Designing a nanobody against an antibiotic biosynthesis monooxygenase

The target was an antibiotic biosynthesis monooxygenase from a Phycisphaerales bacterium.

Target sequence: MPAAFDFMAPSVSLHLRIRLAPGRRDDFFAFLREAIPFYESPGGIRIELLANSADDHRFIEVVHYATERAYELDQKRVSDDPTMKQFLARWRSFLAEPPIVETYRRHTT

Starting nanobody (numbered sequentially, like the target): QVQLVESGGGLVQVGGSLRLSCVVSGSFDIFSAMGWYRQAPGKRREMVADIDFGDFKDYAGSVKGRFTISRDNAKKTSYLQMNNVKPEDTGVYYCRLYPSDSYWGQGTQVTVSS

Folding the sequences together gives this model.
């Protein structure tokens, strides 16, 4: 059985704030059903999609990395893996504008 | 902390070419987009080109077809290739690391002469 990923305690969370081009919602969701298994395939990566309550073309894709190492390895995959680059090209084609990307780590108060 | 250092500015003749470089030091996240802006004397700073982590590029209309942005993630570097330069391309060129408004380079002067 595959090991469960504890999505509630990731070391790094990447936020991809996006706005979809008009008419591209259904195709984008179909794309994500194909792409997310590939994105998550190395392990230690879990992706969720947050929908904006007031604008049905605005989303945040949240990429959770269980460990710093999982995050570092994924950075290499984004830079070096031709299959990842093809997925990212397709992903970008759905967007009306460049994504806003922020990376978050746990902070103690 | 992040520092950005531009290089490659200088004097260039109309119709000529120049290549600008921006090296990021310190903590750098390849998922961040990188950009080039410019400011001519007496004018506000304007976007020239952006490149995101997937190598997608956007250009100001005034430079499209003449300028090319690229990045080398292993070297933490962004490049701006300026071809067929025009007098209106004169200004200080700044590189930027998104999304922060605080991560800019010091600027490099480009002067286009006839």
């Amino acid at each position: 059985m595959p090991a469960a990923f504890d999505f509630m305690a990731p070391s790094v969370s990447l936020h991809l704030r996006i706005r979809l081009a008009p008419g591209r919602r259904d195709d984008f969701f179909a794309f994500l059903r194909e792409a997310i298994p590939f994105y998550e395939s190395p392990g230690g990566i879990r992706i969720e999609l947050l929908a904006n309550s007031a604008d049905d073309h605005r989303f945040i894709e949240v990429v959770h990395y269980a460990t710093e190492r999982a995050y570092e390895l994924d950075q290499k995959r984004v830079s070096d893996d031709p299959t990842m680059k093809q997925f990212l090209a397709r992903w970008r084609s759905f967007l009306a504008e460049p994504p806003i990307v922020e990376t978050y780590r746990r902070h103690t108060t | 902390q992040v520092q950005l250092v531009e290089s490659g500015g200088g004097l260039v003749q109309v119709g000529g070419s120049l290549r600008l470089s921006c090296v990021v030091s310190g903590s750098f996240d390849i998922f961040s987009a990188m950009g080039w802006y410019r400011q001519a004397p007496g004018k506000r700073r304007e976007m020239v080109a952006d490149i995101d982590f997937g190598d997608f590029k956007d250009y100001a209309g005034s430079v499209k077809g003449r300028f090319t942005i690229s990045r080398d993630n292993a070297k933490k570097t962004s490049y701006l290739q300026m071809n067929n330069v025009k007098p209106e391309d004169t200004g200080v060129y700044y590189c930027r690391l998104y999304p922060s408004d605080s991560y800019w380079g010091q600027g490099t002067q480009v002067t286009v002469s006839s």

All structures and changes in binding described here came from computation, not experiment.

Round 1. The nanobody replacements F56H in CDR2 and P99K in CDR3 together gave a predicted gain in binding. F56 had rested against the target's helical residues L88, A89 and R92, whereas H56 touched only R92. The nanobody's P99 had hardly reached the target, but K99 formed a hydrogen bond to the backbone of target V101 and a salt bridge with E102, both in a strand. These new polar contacts may explain the gain, although the replacements were not tested separately. Both entered the baseline.

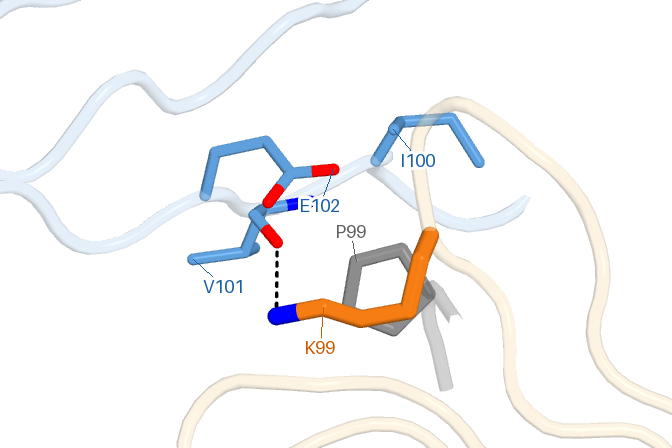
P99K beside target I100, V101 and E102, with the old side chain in gray, the new one in orange and target residues in blue. Dashes in these pictures mark polar contacts in a single prediction; the text follows the consensus of the predictions, so the two can differ.

Round 2. With F31Y in CDR1, the nanobody was predicted to bind more tightly. Tyrosine kept the phenylalanine's packing against target L14, Y71, Q75 and V101 but lost contact with V78. Its added hydroxyl made no hydrogen bond in this model, so the contacts did not explain the gain. Y31 was carried forward.

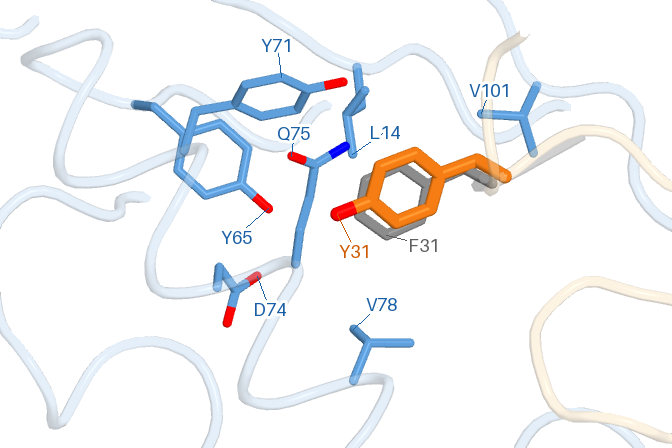
F31Y among target L14, Y65, Y71, D74, Q75, V78 and V101.

Round 3. Combining Y31H in CDR1 with D52E in CDR2 produced a large predicted loss. The smaller histidine touched target L14, V78 and V101 but no longer Y71 or Q75. The longer E52 kept the aspartate's salt bridge to target R92 and also reached P98. Poorer filling of the space around nanobody position 31 was a plausible cause, but either replacement could have contributed. Neither was kept.

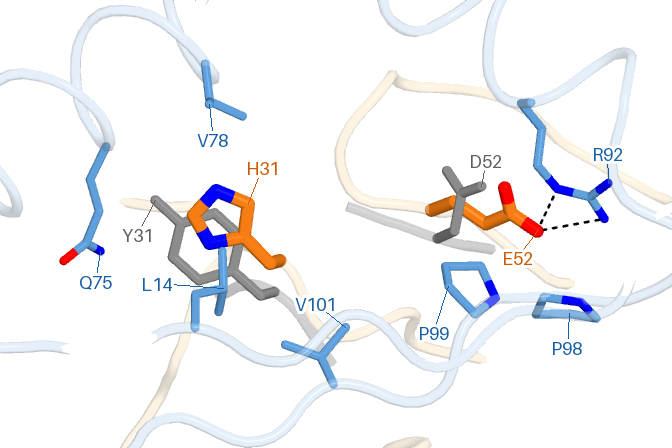
Y31H and D52E with target L14, Q75, V78, R92, P98 and V101.

Round 4. S100A in CDR3 left predicted binding about the same. Serine had hydrogen-bonded to target E102 through both its backbone and its side chain. Alanine preserved the backbone bond and packed against E102, suggesting that the hydroxyl was dispensable. The baseline retained serine.

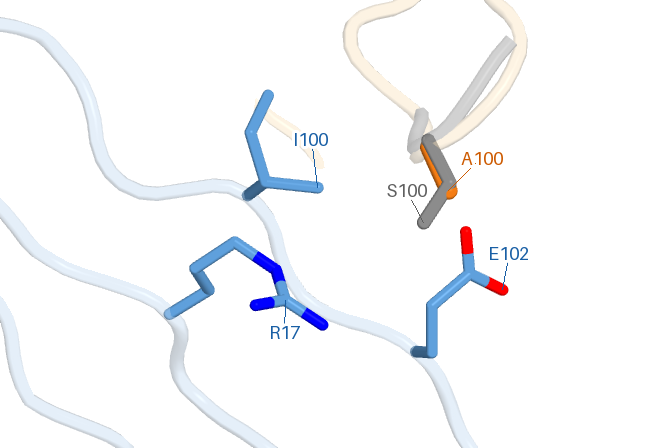
S100A near target R17, I100 and E102.

Round 5. The nanobody carrying A33L in CDR1 was predicted to bind much more weakly. Alanine had only grazed the target's loop residues P98 and P99. Leucine packed against that P98, but nanobody Y98 lost its contacts with target P98 and I100, and nanobody K99 lost its hydrogen bond to V101. The larger side chain probably crowded CDR3 out of position, and it was discarded.

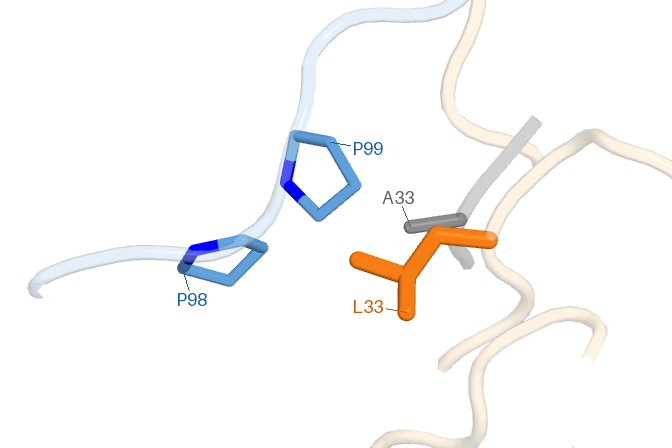
A33L beside target P98 and P99.

Round 6. A large predicted loss followed S100G in CDR3. In place of serine's bonds to target E102, glycine made a backbone-to-backbone hydrogen bond with V101, and the neighboring nanobody K99 lost its bonds to V101 and E102. Since alanine had been tolerated, the missing hydroxyl was an unlikely cause. Glycine's flexibility may instead have let the loop settle differently against the strand. Serine stayed.

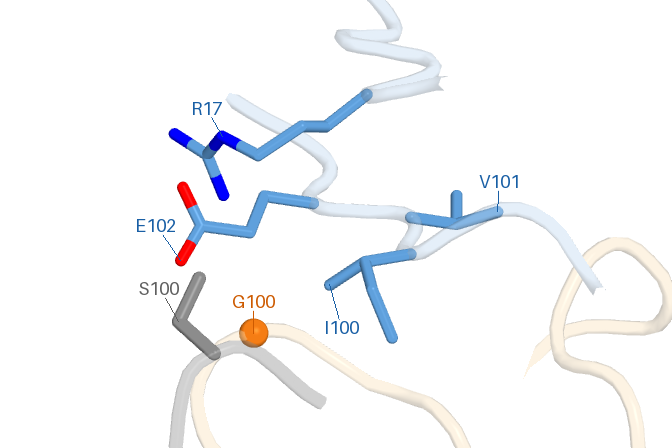
S100G with target R17, I100, V101 and E102.

Round 7. K99Q in CDR3 was predicted to weaken binding. Glutamine packed against target V101 but reproduced neither lysine's hydrogen bond to that residue's backbone nor its salt bridge with E102. A shorter, neutral side chain seemed less suited to this acidic stretch of strand, and the baseline kept lysine.

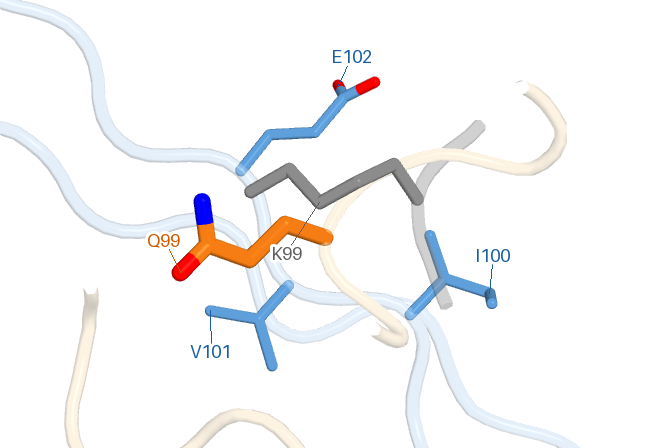
K99Q beside target I100, V101 and E102.

Round 8. Together, D50L in CDR2 and Y98R in CDR3 caused a large predicted loss. D50 had lightly touched target P98, and leucine found no stable contact. Arginine only brushed target P98 and I100, a nonpolar surface on which the tyrosine ring had rested. Nanobody K99 also lost its bonds, and nanobody D58 lost a salt bridge to target R92. Removing the ring may have unsettled the interface, though D50L could share responsibility. Both replacements were dropped.

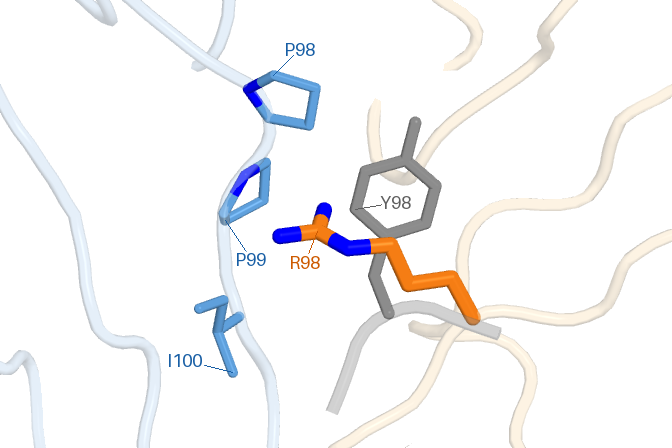
Y98R beside target P98, P99 and I100.

Round 9. With K99A in CDR3, the nanobody was predicted to bind more weakly. Alanine made only faint contact with target I100 and V101, and lysine's polar bonds were gone. The backbone hydrogen bond from nanobody S100 to target E102 also disappeared, suggesting that lysine helped hold the adjoining loop in place. The baseline was unchanged.

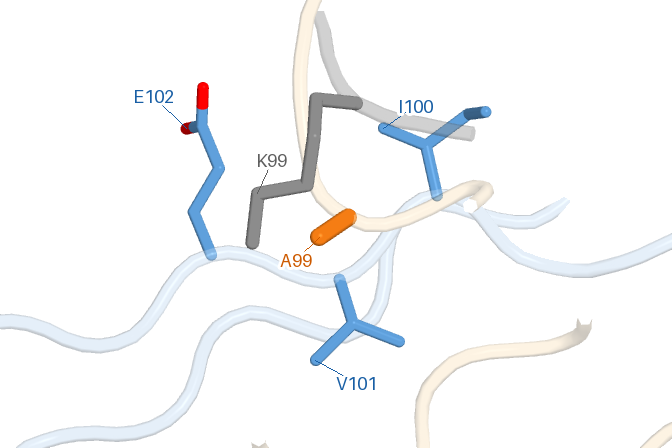
K99A near target I100, V101 and E102.

Round 10. The pair A33M in CDR1 and D50P in CDR2 was predicted to bind much more weakly than the baseline. Methionine packed against target P98, as leucine had in round 5, while proline lost the aspartate's slight contact with it. The contacts offered little explanation. Crowding at nanobody position 33 was possible, as was distortion of the nanobody backbone by proline. Neither replacement was retained.

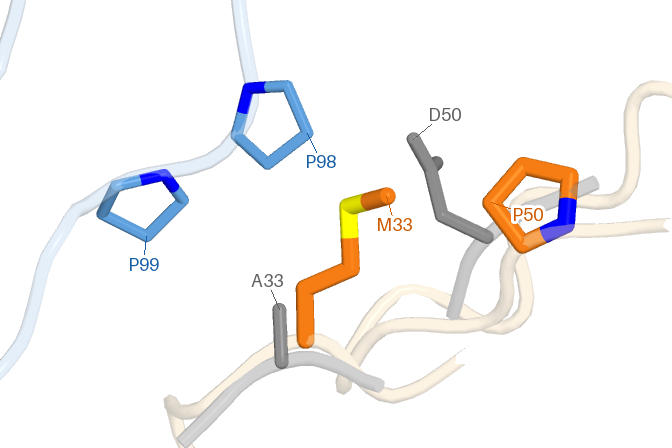
A33M and D50P with target P98 and P99.

Round 11. H56S in CDR2 and S100Y in CDR3 jointly gave a large predicted loss. S56 still touched target R92, as histidine had. Y100 packed against target E102 but lacked serine's hydrogen bonds, including the backbone bond that alanine had preserved. The bulky ring may have kept CDR3 from lying close to the strand, although an effect of H56S could not be excluded. The pair was set aside.

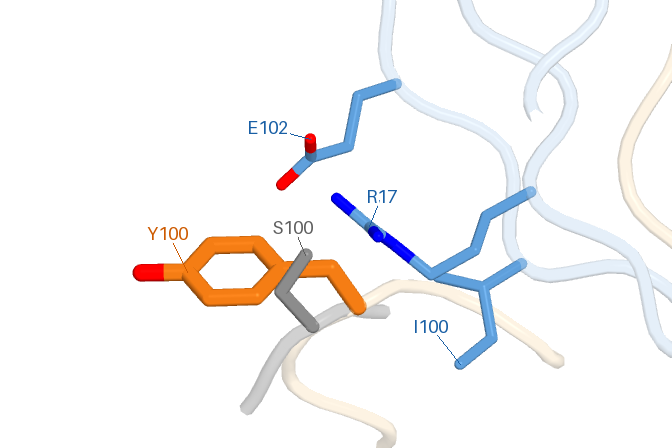
S100Y near target R17, I100 and E102.

Round 12. K99W in CDR3 resulted in a predicted loss. Tryptophan spread across target V101, E102 and T103, but lysine's polar bonds vanished, as did the backbone bond from nanobody S100 to E102. New CDR1 hydrogen bonds to target Y65 and Y71 evidently did not compensate. Taken with the glutamine and alanine results, this suggested that lysine's polar contacts mattered more than the surface covered. Lysine remained.

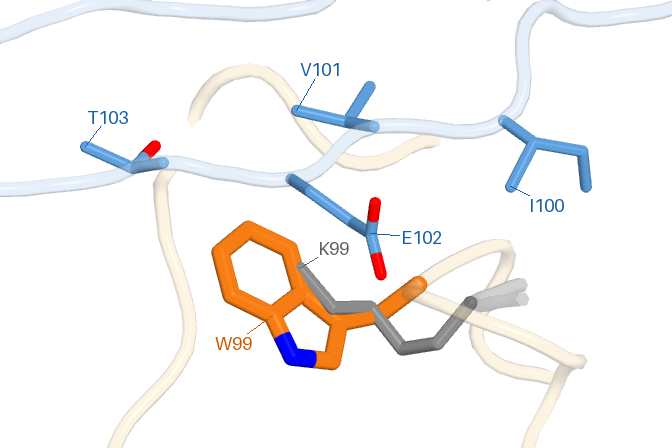
K99W along target I100, V101, E102 and T103.

Round 13. Predicted binding became weaker with Y31L in CDR1. Leucine touched target V78 and V101 but gave up tyrosine's packing against L14, Y71 and Q75, and nanobody K99 lost its salt bridge. This site between the target's helix and strands appeared to need a large aromatic ring rather than hydrophobicity alone. Tyrosine was kept.

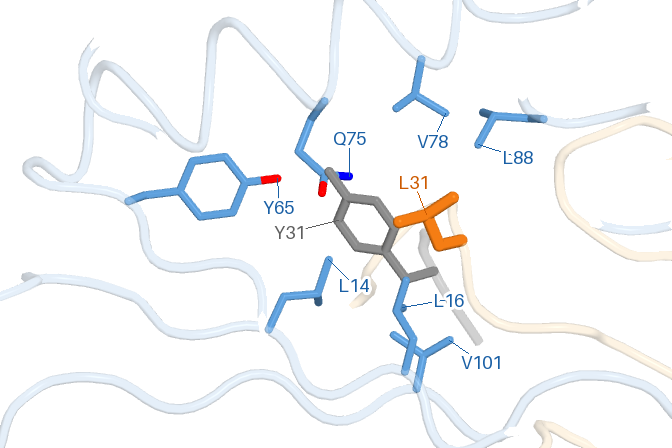
Y31L among target L14, Y65, Q75, V78 and V101.

Round 14. D58L in CDR2 was predicted to make the nanobody bind more weakly. Aspartate had formed a salt bridge with target R92, which leucine scarcely touched. No other contacts changed, so the lost charge pairing was the likeliest cause. The baseline kept D58.

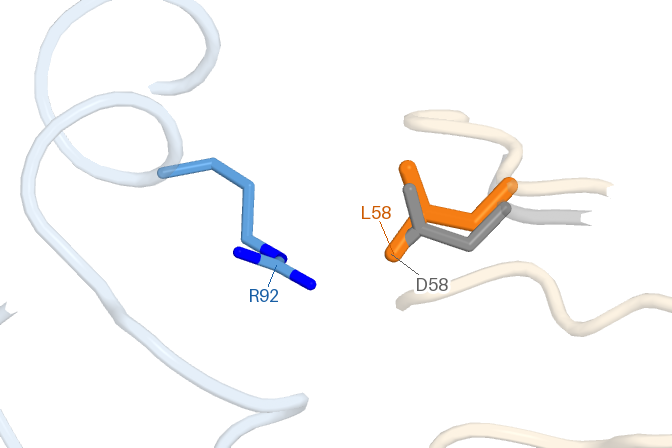
D58L beside target R92.

Round 15. F53M in CDR2 brought a predicted gain. Methionine packed against the same helical target residues as phenylalanine, L88 and W91. The differences lay elsewhere: nanobody Y31 gained hydrogen bonds to target Y65, D74 and the backbone of Q75, while nanobody K99 lost its salt bridge with E102. The flexible methionine may have preserved the hydrophobic contact while letting Y31 settle among polar partners. M53 joined the baseline.

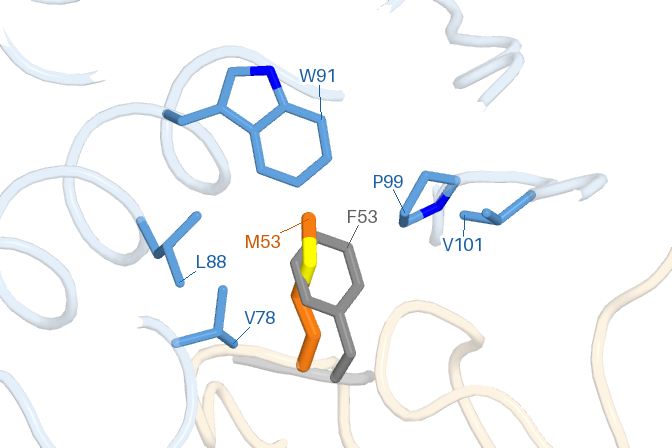
F53M among target V78, L88, W91, P99 and V101.

Round 16. With S32W in CDR1, predicted binding was much weaker. Serine had only skimmed target V101, whereas tryptophan packed against L14 and V101. Both were also partners of the adjacent nanobody Y31, which lost its hydrogen bonds to target Y65, D74 and Q75. The two rings probably competed for the same space, and the replacement was not adopted.

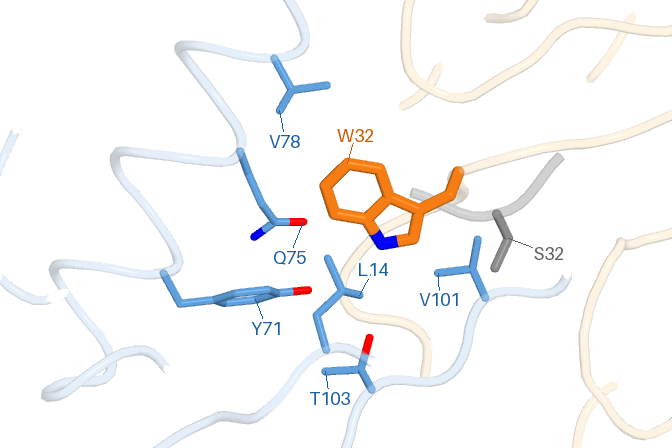
S32W with target L14, Y71, Q75, V78, V101 and T103.

Round 17. Y98F in CDR3 made essentially no difference to predicted binding. Phenylalanine lay against target P98 and I100 just as tyrosine had, implying that the ring supplied the useful contact and the hydroxyl added little. The baseline retained tyrosine.

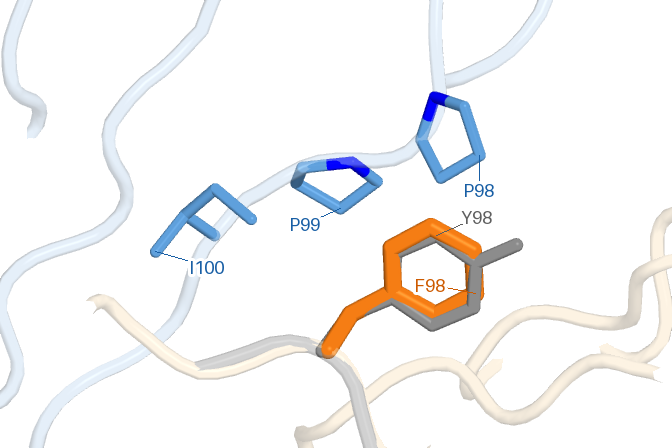
Y98F beside target P98, P99 and I100.

Round 18. Y98G in CDR3 led to a large predicted loss. Tyrosine had covered target P98 and I100, but the glycine variant could not be placed reliably on the target, so its contacts were unknown. Loss of the ring, added loop flexibility or both may have been responsible. Tyrosine stayed.

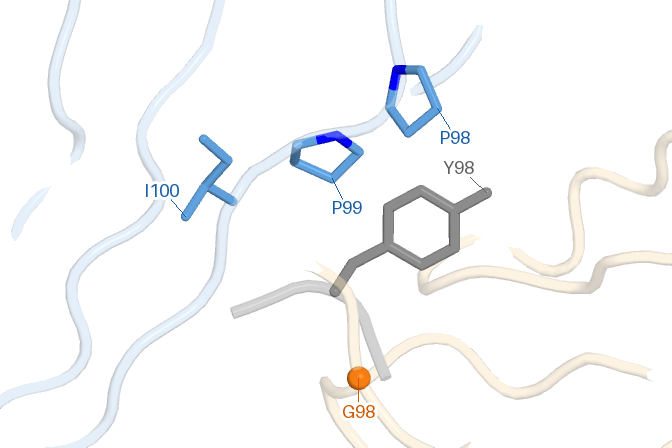
Y98G with target P98, P99 and I100.

The best design was the baseline established in round 15, carrying F31Y, F53M, F56H and P99K. It was predicted to bind much more tightly than the starting nanobody, although its modelled interface was only moderately certain.

Final nanobody: QVQLVESGGGLVQVGGSLRLSCVVSGSFDIYSAMGWYRQAPGKRREMVADIDMGDHKDYAGSVKGRFTISRDNAKKTSYLQMNNVKPEDTGVYYCRLYKSDSYWGQGTQVTVSS

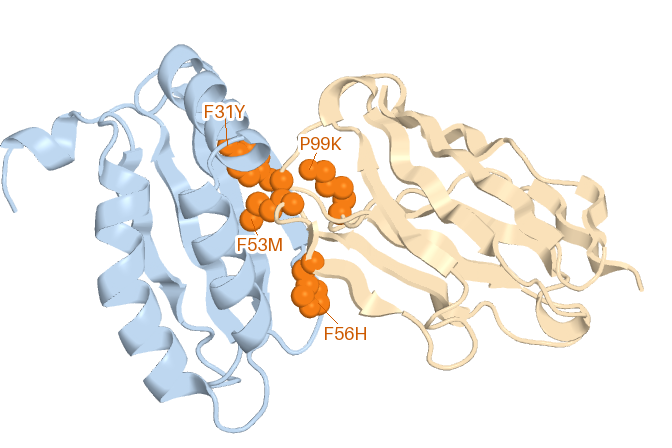
The final complex, with the target in pale blue, the nanobody in pale orange and side chains that differ from the start as orange spheres.

For this target, the predictions favored a large aromatic side chain at nanobody position 31, preferably tyrosine, which could pack against target L14, Y71, Q75 and V101 while hydrogen-bonding to Y65, D74 and the Q75 backbone. In CDR2, they favored a flexible hydrophobic methionine at 53 against target L88 and W91, and acidic residues near R92. Nanobody D52 paired with that arginine in the final model, and removing the charge at 58 gave a predicted loss. The separate value of nanobody H56 was never established.

In CDR3, the predictions favored tyrosine or phenylalanine at 98 over target P98 and I100. They favored lysine at 99, whose hydrogen bond to the target's V101 backbone persisted in the final design even though its salt bridge did not. Position 100 suited serine or alanine, with a backbone bond to target E102.

The predictions argued against bulky side chains at nanobody positions 32 and 33, leucine at 31, and glycine at 98 or 100. Added packing was repeatedly accompanied by a predicted loss when it came at the expense of the hydrogen bonds made by nanobody Y31 or CDR3.